# Reshaping a minibinder against a Rickettsia transposase

The surface this binder covers lies at the N-terminal end of a Rickettsia protein annotated as "transposase and inactivated derivative". It is mostly helical, with leucines and isoleucines flanked by charged side chains.

Target sequence, possibly a single domain: MIDCIIYRLLYYTLTKIEQADRIKLEDLLSTKLNPEIGTRLMRSLAQHWQQEGKELGVLEGLQVGEAKGIQIGEAKGKAEERVEIAKEMLSQGCNISLISSVTGLDEAFISSLE

Starting binder, 85 residues in three helices: SSEEMAESMMSGFLDIFVELPLKNKRKMLKGAKEQAVIEVKLMKAAGMSKKFTNKTKSAMQGFIKNMKKIVKAAEAEAAATGDDQ

All structures and binding effects here are computed estimates that would need experimental confirmation. Each candidate makes substitutions in the best binder so far, the incumbent, and is compared with it.

## Met10Phe, Phe13Arg, Pro21Arg and Met48Phe

As far as predicted binding goes, Met10Phe, Phe13Arg, Pro21Arg and Met48Phe together are highly detrimental. The candidate has no reliable placement on the target. Phe13, in the binder's first helix, normally rests against the target's Leu10, Thr13 and Leu14. Burying a charge there is a plausible culprit, though the other substitutions may contribute.

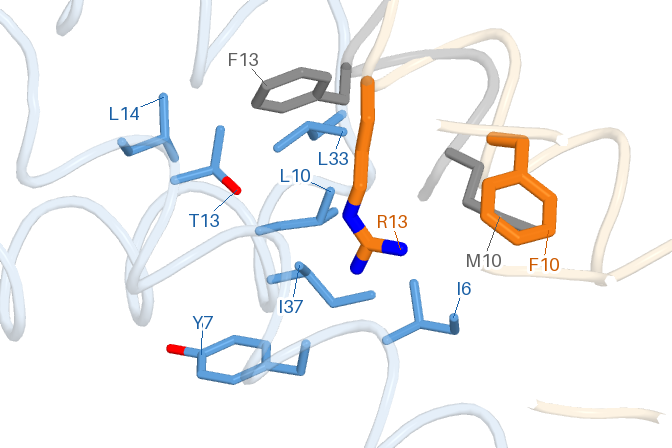
Phe13Arg and Met10Phe overlaid on the earlier pose near target Ile6, Leu10 and Leu14, with old side chains gray, new ones orange and target residues blue. In every panel, a dashed line is a polar contact in that particular model; the text counts only contacts that most of the models share.

## Asp15Ser, Leu42Ala and Thr81Ser

Asp15Ser, Leu42Ala and Thr81Ser yield a predicted binder equivalent to the incumbent, which stays. Serine only grazes the target's Lys32, where aspartate made contact. Ala42 gives up a faint touch on the target's Arg8, and position 81 makes no lasting contact either way.

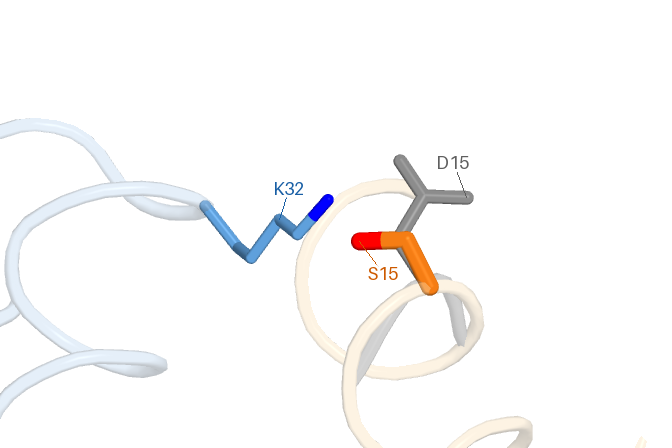
Asp15Ser beside target Lys32.

## Ala6Val, Asn24Leu and Gln35Asp

Taken together, Ala6Val, Asn24Leu and Gln35Asp appear to disfavor binding strongly, with no dependable pose modelled. Asn24, in the second helix, hydrogen-bonds to the target's Asp21 and Glu18 backbone, which leucine's side chain cannot do. Valine may also crowd the target's Ile2 and Ile6, while Asp35 would bring charge toward its Leu9.

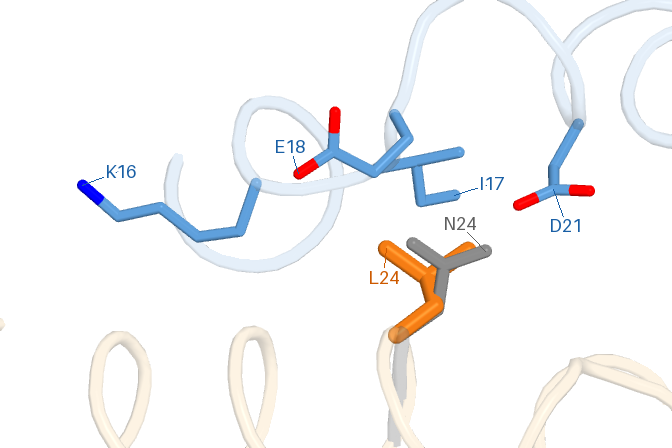
Asn24Leu overlaid on the earlier pose near target Ile17, Glu18 and Asp21.

## Glu3Asp, Ala6Arg and Gln35Glu

Applied to this binder, Glu3Asp, Ala6Arg and Gln35Glu are predicted to be detrimental, and the pose becomes uncertain. Glu3 is peripheral, but Ala6 nestles among the target's Ile2, Asp3 and Ile6, where arginine may not fit. Glu35 would put an acid where neutral glutamine lies along the target's Leu9 and Tyr12.

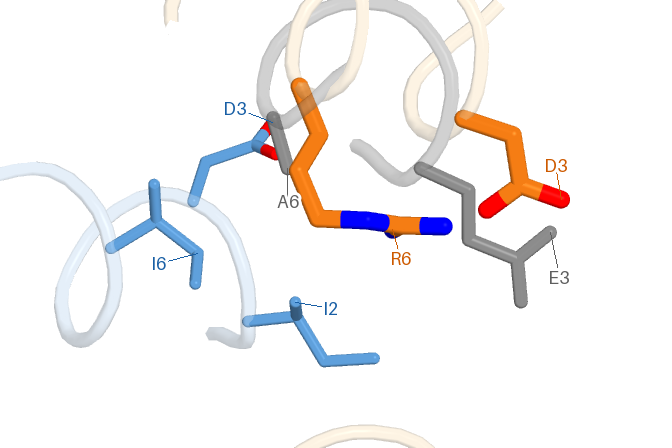
Ala6Arg and Glu3Asp near target Ile2, Asp3 and Ile6.

## Glu3Gln, Pro21Leu, Glu39Asp and Leu42Val

For predicted binding, Glu3Gln, Pro21Leu, Glu39Asp and Leu42Val are a major setback. No convincing complex emerges. The binder's Glu39 reaches past the target's Ile5 to form a salt bridge with Arg8, and aspartate may be too short for that. Leu21 also offers nothing polar to the target's Asp21.

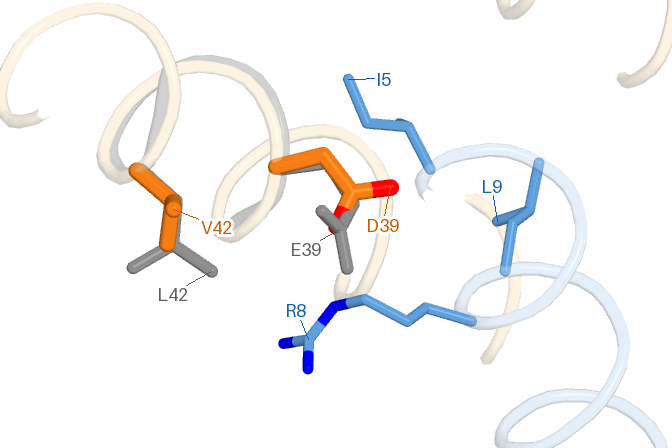
Glu39Asp and Leu42Val overlaid on the earlier pose near target Ile5, Arg8 and Leu9.

## Ser2Tyr

Ser2Tyr yields a binder expected to match the incumbent, and is not kept. Ser2 hydrogen-bonds to the target's N-terminal backbone and to Asp3. Tyrosine simply leans on Asp3, which loses its contact with the binder's Ala6. Either those hydrogen bonds matter little or the ring compensates.

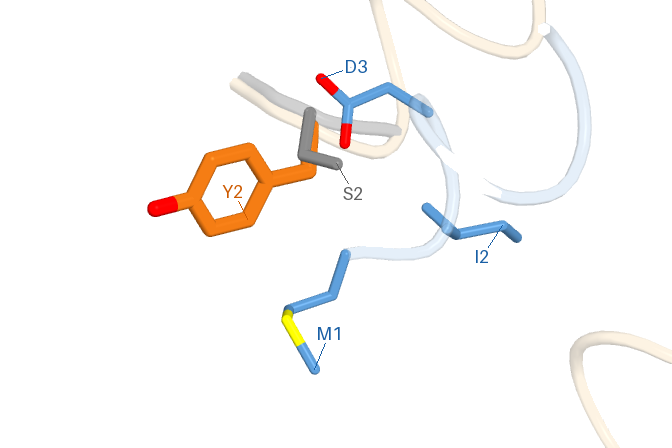
Ser2Tyr beside target Met1, Ile2 and Asp3.

## Met9Phe, Glu19Asp and Ala59Leu

As a group, Met9Phe, Glu19Asp and Ala59Leu appear to disfavor binding sharply, leaving the modelled pose unresolved. Flexible Met9 fits among the target's Asp3, Ile6, Tyr7 and Ile37, where a rigid ring may not. Asp19 could also fall short of the target's Leu28, and Leu59 adds bulk near its Ile2.

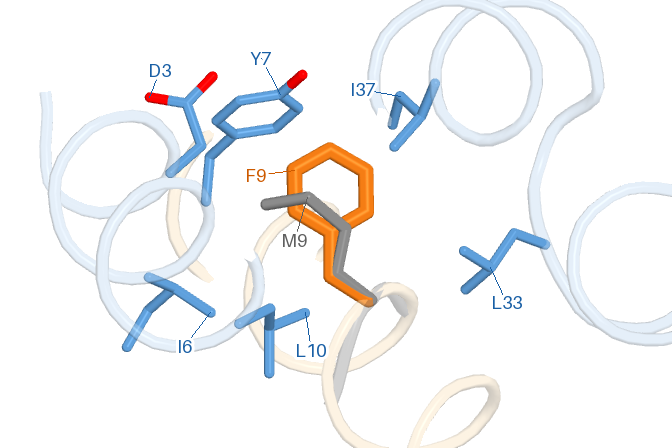
Met9Phe overlaid on the earlier pose near target Ile6, Tyr7 and Ile37.

## Met28Tyr

Met28Tyr is predicted to be severely detrimental to binding. Methionine reaches from the second helix to the target's Thr13, Leu14 and Ile17, whereas the tyrosine candidate finds no trustworthy pose. This substitution alone is responsible, probably because the site cannot accommodate a broad, stiff ring with a polar tip.

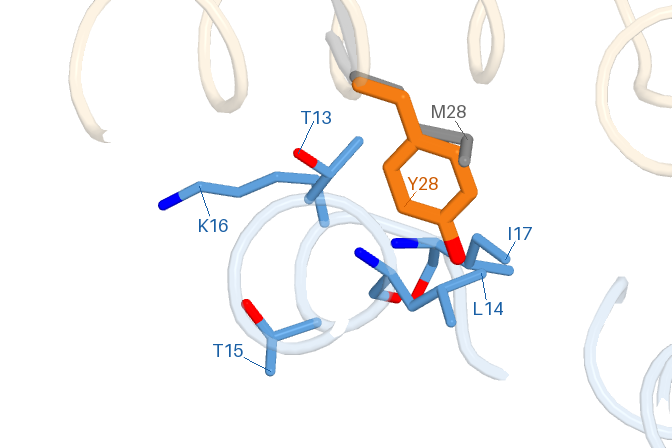
Met28Tyr overlaid on the earlier pose near target Thr13, Leu14 and Ile17.

## Ala6Lys, Met10Phe, Met28Ser and Phe52Ile

In terms of computed binding, Ala6Lys, Met10Phe, Met28Ser and Phe52Ile are very damaging, and the binder's placement is unclear. Ser28 probably leaves methionine's space unfilled, and Ile52 removes a ring from the target's Met1, Ile2 and Ile5. Lys6 and Phe10 both add bulk near the target's Ile6. Their separate effects are unknown.

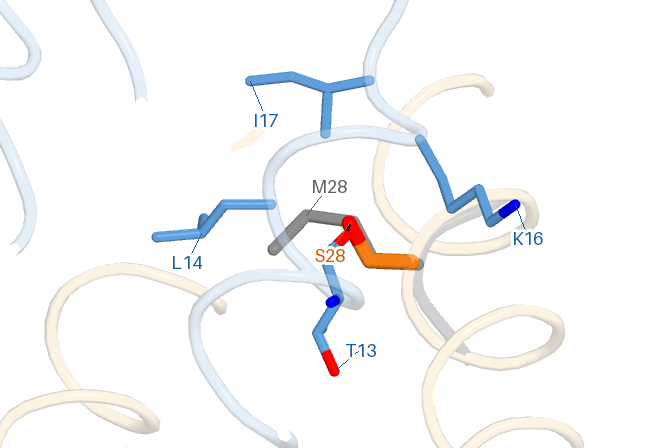
Met28Ser near target Thr13, Leu14 and Ile17.

## Met10Ile, Pro21Leu and Lys27Glu

Met10Ile, Pro21Leu and Lys27Glu yield a much looser predicted binder, without a credible pose. The binder's Lys27 forms a salt bridge with the target's Glu18, so glutamate would turn attraction into repulsion. Branched isoleucine may also fit the target's Ile6 less well than methionine does.

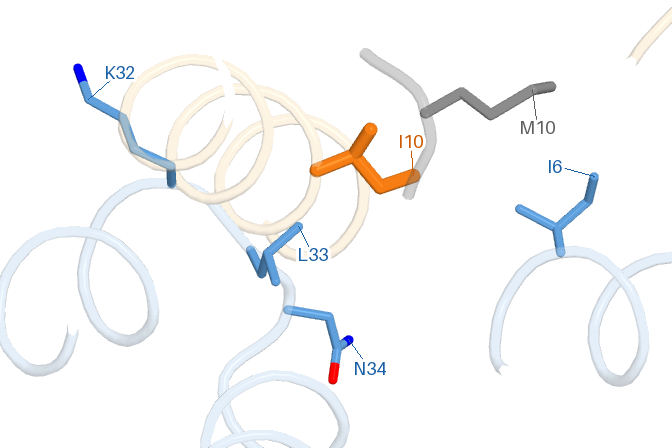
Met10Ile overlaid on the earlier pose near target Ile6 and Leu33.

## Gly31Ala

Taken on its own, Gly31Ala appears to favor binding in the modelled complex, and this candidate becomes the incumbent. Glycine only brushes the target's Thr13 and Lys16, while alanine's methyl group settles against Lys16. Alanine also suits helices better, so it may steady the binder's second helix.

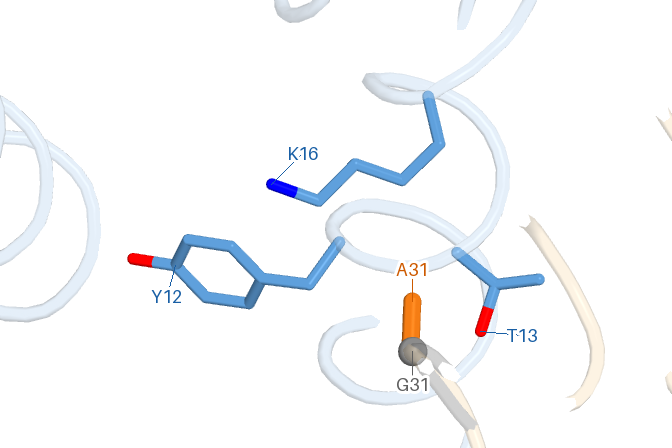
Gly31Ala near target Tyr12, Thr13 and Lys16, with the old binder overlaid on the new pose.

## Asp15Glu, Asn24Ser and Gln61Glu

Asp15Glu, Asn24Ser and Gln61Glu are predicted to be beneficial, and all join Ala31 in the incumbent. The longer Glu15 gains a salt bridge with the target's Lys32, a plausible source of the improvement. Ser24 loses contact with the target's Ile17 but keeps the hydrogen bonds to its Asp21 and Glu18 backbone. Position 61 stays off the interface.

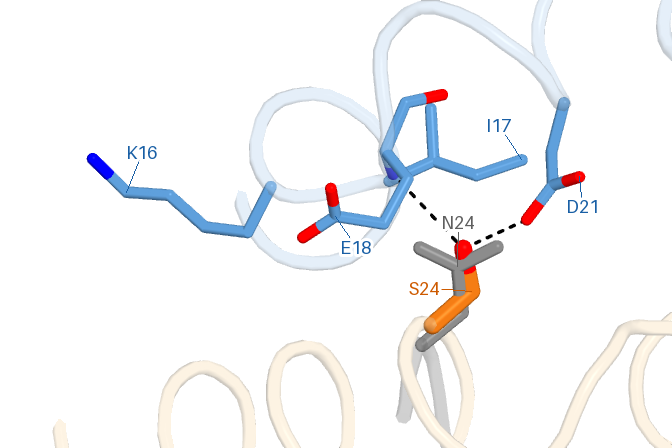
Asn24Ser beside target Ile17, Glu18 and Asp21.

## Ser2Thr, Lys23Arg and Gln35Met

Where predicted binding is concerned, Ser2Thr, Lys23Arg and Gln35Met are detrimental. Arg23 loses the salt bridge that lysine makes with the target's Glu18 in the incumbent. Thr2 gives up serine's hydrogen bonds, but Ser2Tyr does so without penalty, and Met35 still meets the target's Leu9 and Tyr12. That makes position 23 a reasonable suspect.

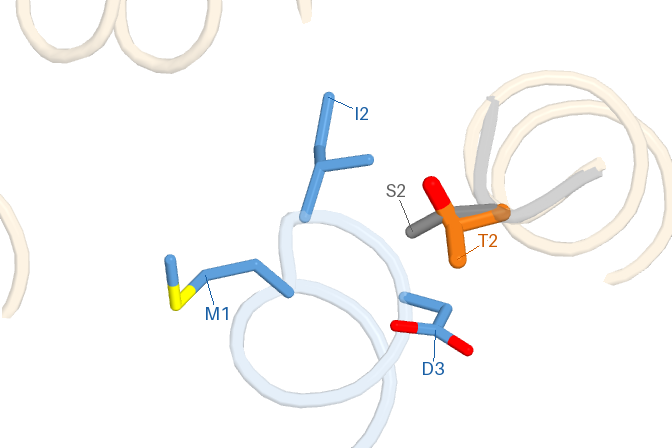
Ser2Thr near target Met1, Ile2 and Asp3, with the old binder overlaid on the new pose.

## Leu20Tyr, Lys27Ile, Met43Gln and Phe52Leu

Leu20Tyr, Lys27Ile, Met43Gln and Phe52Leu yield a binder expected to hold more loosely. Tyr20 extends its reach from the target's Ile17 to Asp21 and Leu28, and Gln43 retains Ile5. However, Ile27 forfeits the salt bridge to the target's Glu18, and Leu52 loses its Ile2 and Ile5. The losses seem to outweigh the gains.

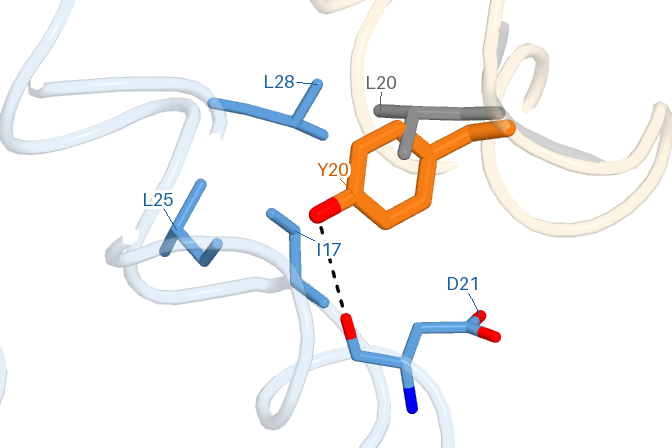
Leu20Tyr near target Ile17, Asp21 and Leu28, with the old binder overlaid on the new pose.

## Ser2Arg, Lys23Asn, Ala36Tyr and Met48Ile

Together, Ser2Arg, Lys23Asn, Ala36Tyr and Met48Ile appear binding-neutral in the prediction, so the incumbent stands. Arg2 trades hydrogen bonds for a salt bridge with the target's Asp3, while Asn23 makes the reverse trade at its Glu18. These may cancel. Tyr36 still only skims the target's Leu9, and Ile48 keeps its Met1.

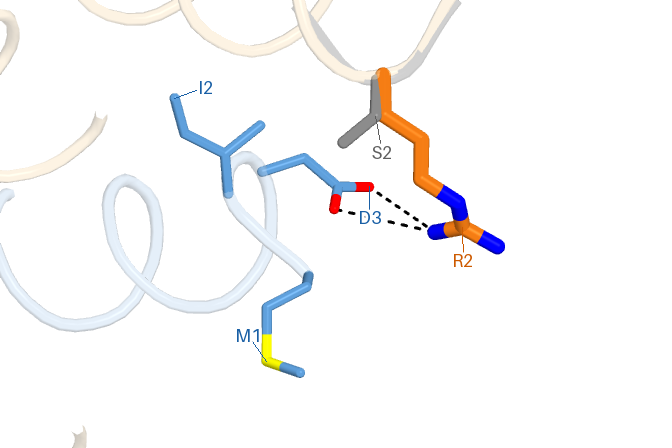
Ser2Arg beside target Met1, Ile2 and Asp3.

## Ala6Asn, Gly12Glu and Phe52Met

Ala6Asn, Gly12Glu and Phe52Met are predicted to be detrimental to binding. Asn6 hydrogen-bonds to the target's Asp3 but loses Ile2, and the binder's Ser2 lets go of the target backbone. Met52 retains only the target's Ile2. Glu12 gains contacts with the target's Leu33 and Asn34, apparently too little to offset a disturbed N-terminal patch.

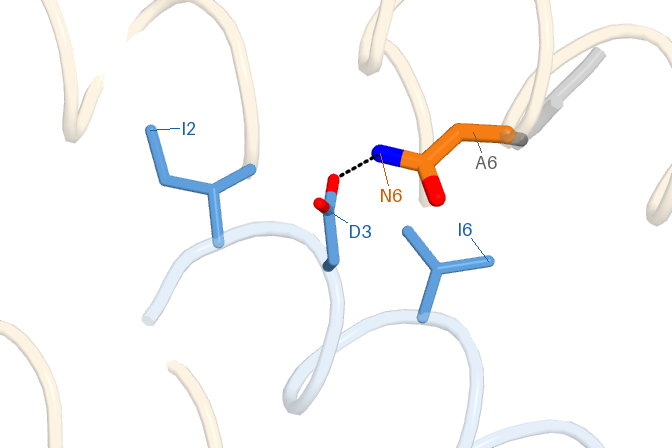
Ala6Asn near target Ile2, Asp3 and Ile6.

## Pro21Ser, Leu42Arg, Phe63His and Asp84Asn

As far as predicted binding goes, Pro21Ser, Leu42Arg, Phe63His and Asp84Asn are beneficial, and all are kept. Unlike proline, Ser21 can donate hydrogen bonds from both backbone and side chain, and it engages the target's Asp21. The binder's neighboring Glu19 and Leu20 gain contacts too.

This loop probably explains the improvement, since the other changes look unhelpful. Arg42 sits near the target's like-charged Arg8, His63 keeps its Leu10 but loses Leu9, and Asn84 makes no lasting contact.

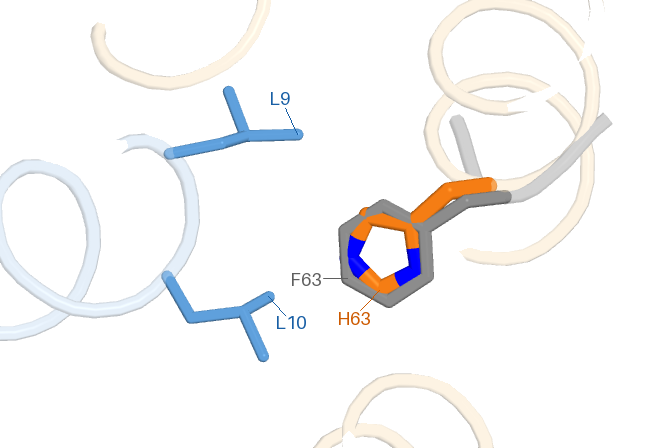
Phe63His beside target Leu9 and Leu10.

## The final design

The best design carries Asp15Glu, Pro21Ser, Asn24Ser, Gly31Ala, Leu42Arg, Gln61Glu, Phe63His and Asp84Asn. It is predicted to bind far better than the starting design, with a confidently modelled interface.

Final sequence: SSEEMAESMMSGFLEIFVELSLKSKRKMLKAAKEQAVIEVKRMKAAGMSKKFTNKTKSAMEGHIKNMKKIVKAAEAEAAATGDNQ

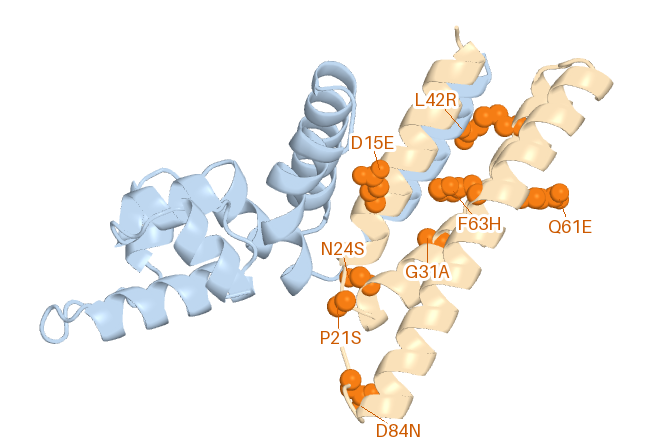
The final complex, with the target pale blue, the binder pale orange and side chains that differ from the start as orange spheres.

## What this target wants

The predictions favor preserving the binder's hydrophobic face: Met9 against the target's Ile6 and Tyr7, Phe13 and Met28 around Leu14, Ile16 against Leu28 and Leu29, and Phe52 over Ile2 and Ile5. Small alanines suit binder positions 6 and 31, while position 2 seems tolerant.

Around that face, they favor polar partners of the right length. The binder's Glu15 and Glu39 meet the target's Lys32 and Arg8, Lys23 and Lys27 meet Glu18, and serines at 21 and 24 hydrogen-bond to Asp21.

The clearest thing to avoid is tyrosine at binder position 28. The predictions also discourage enlarging Ala6, replacing Phe52, and putting charge at 13, an acid at 27 or 35, or leucine at 21 or 24. Those warnings come from grouped substitutions, so each is less certain.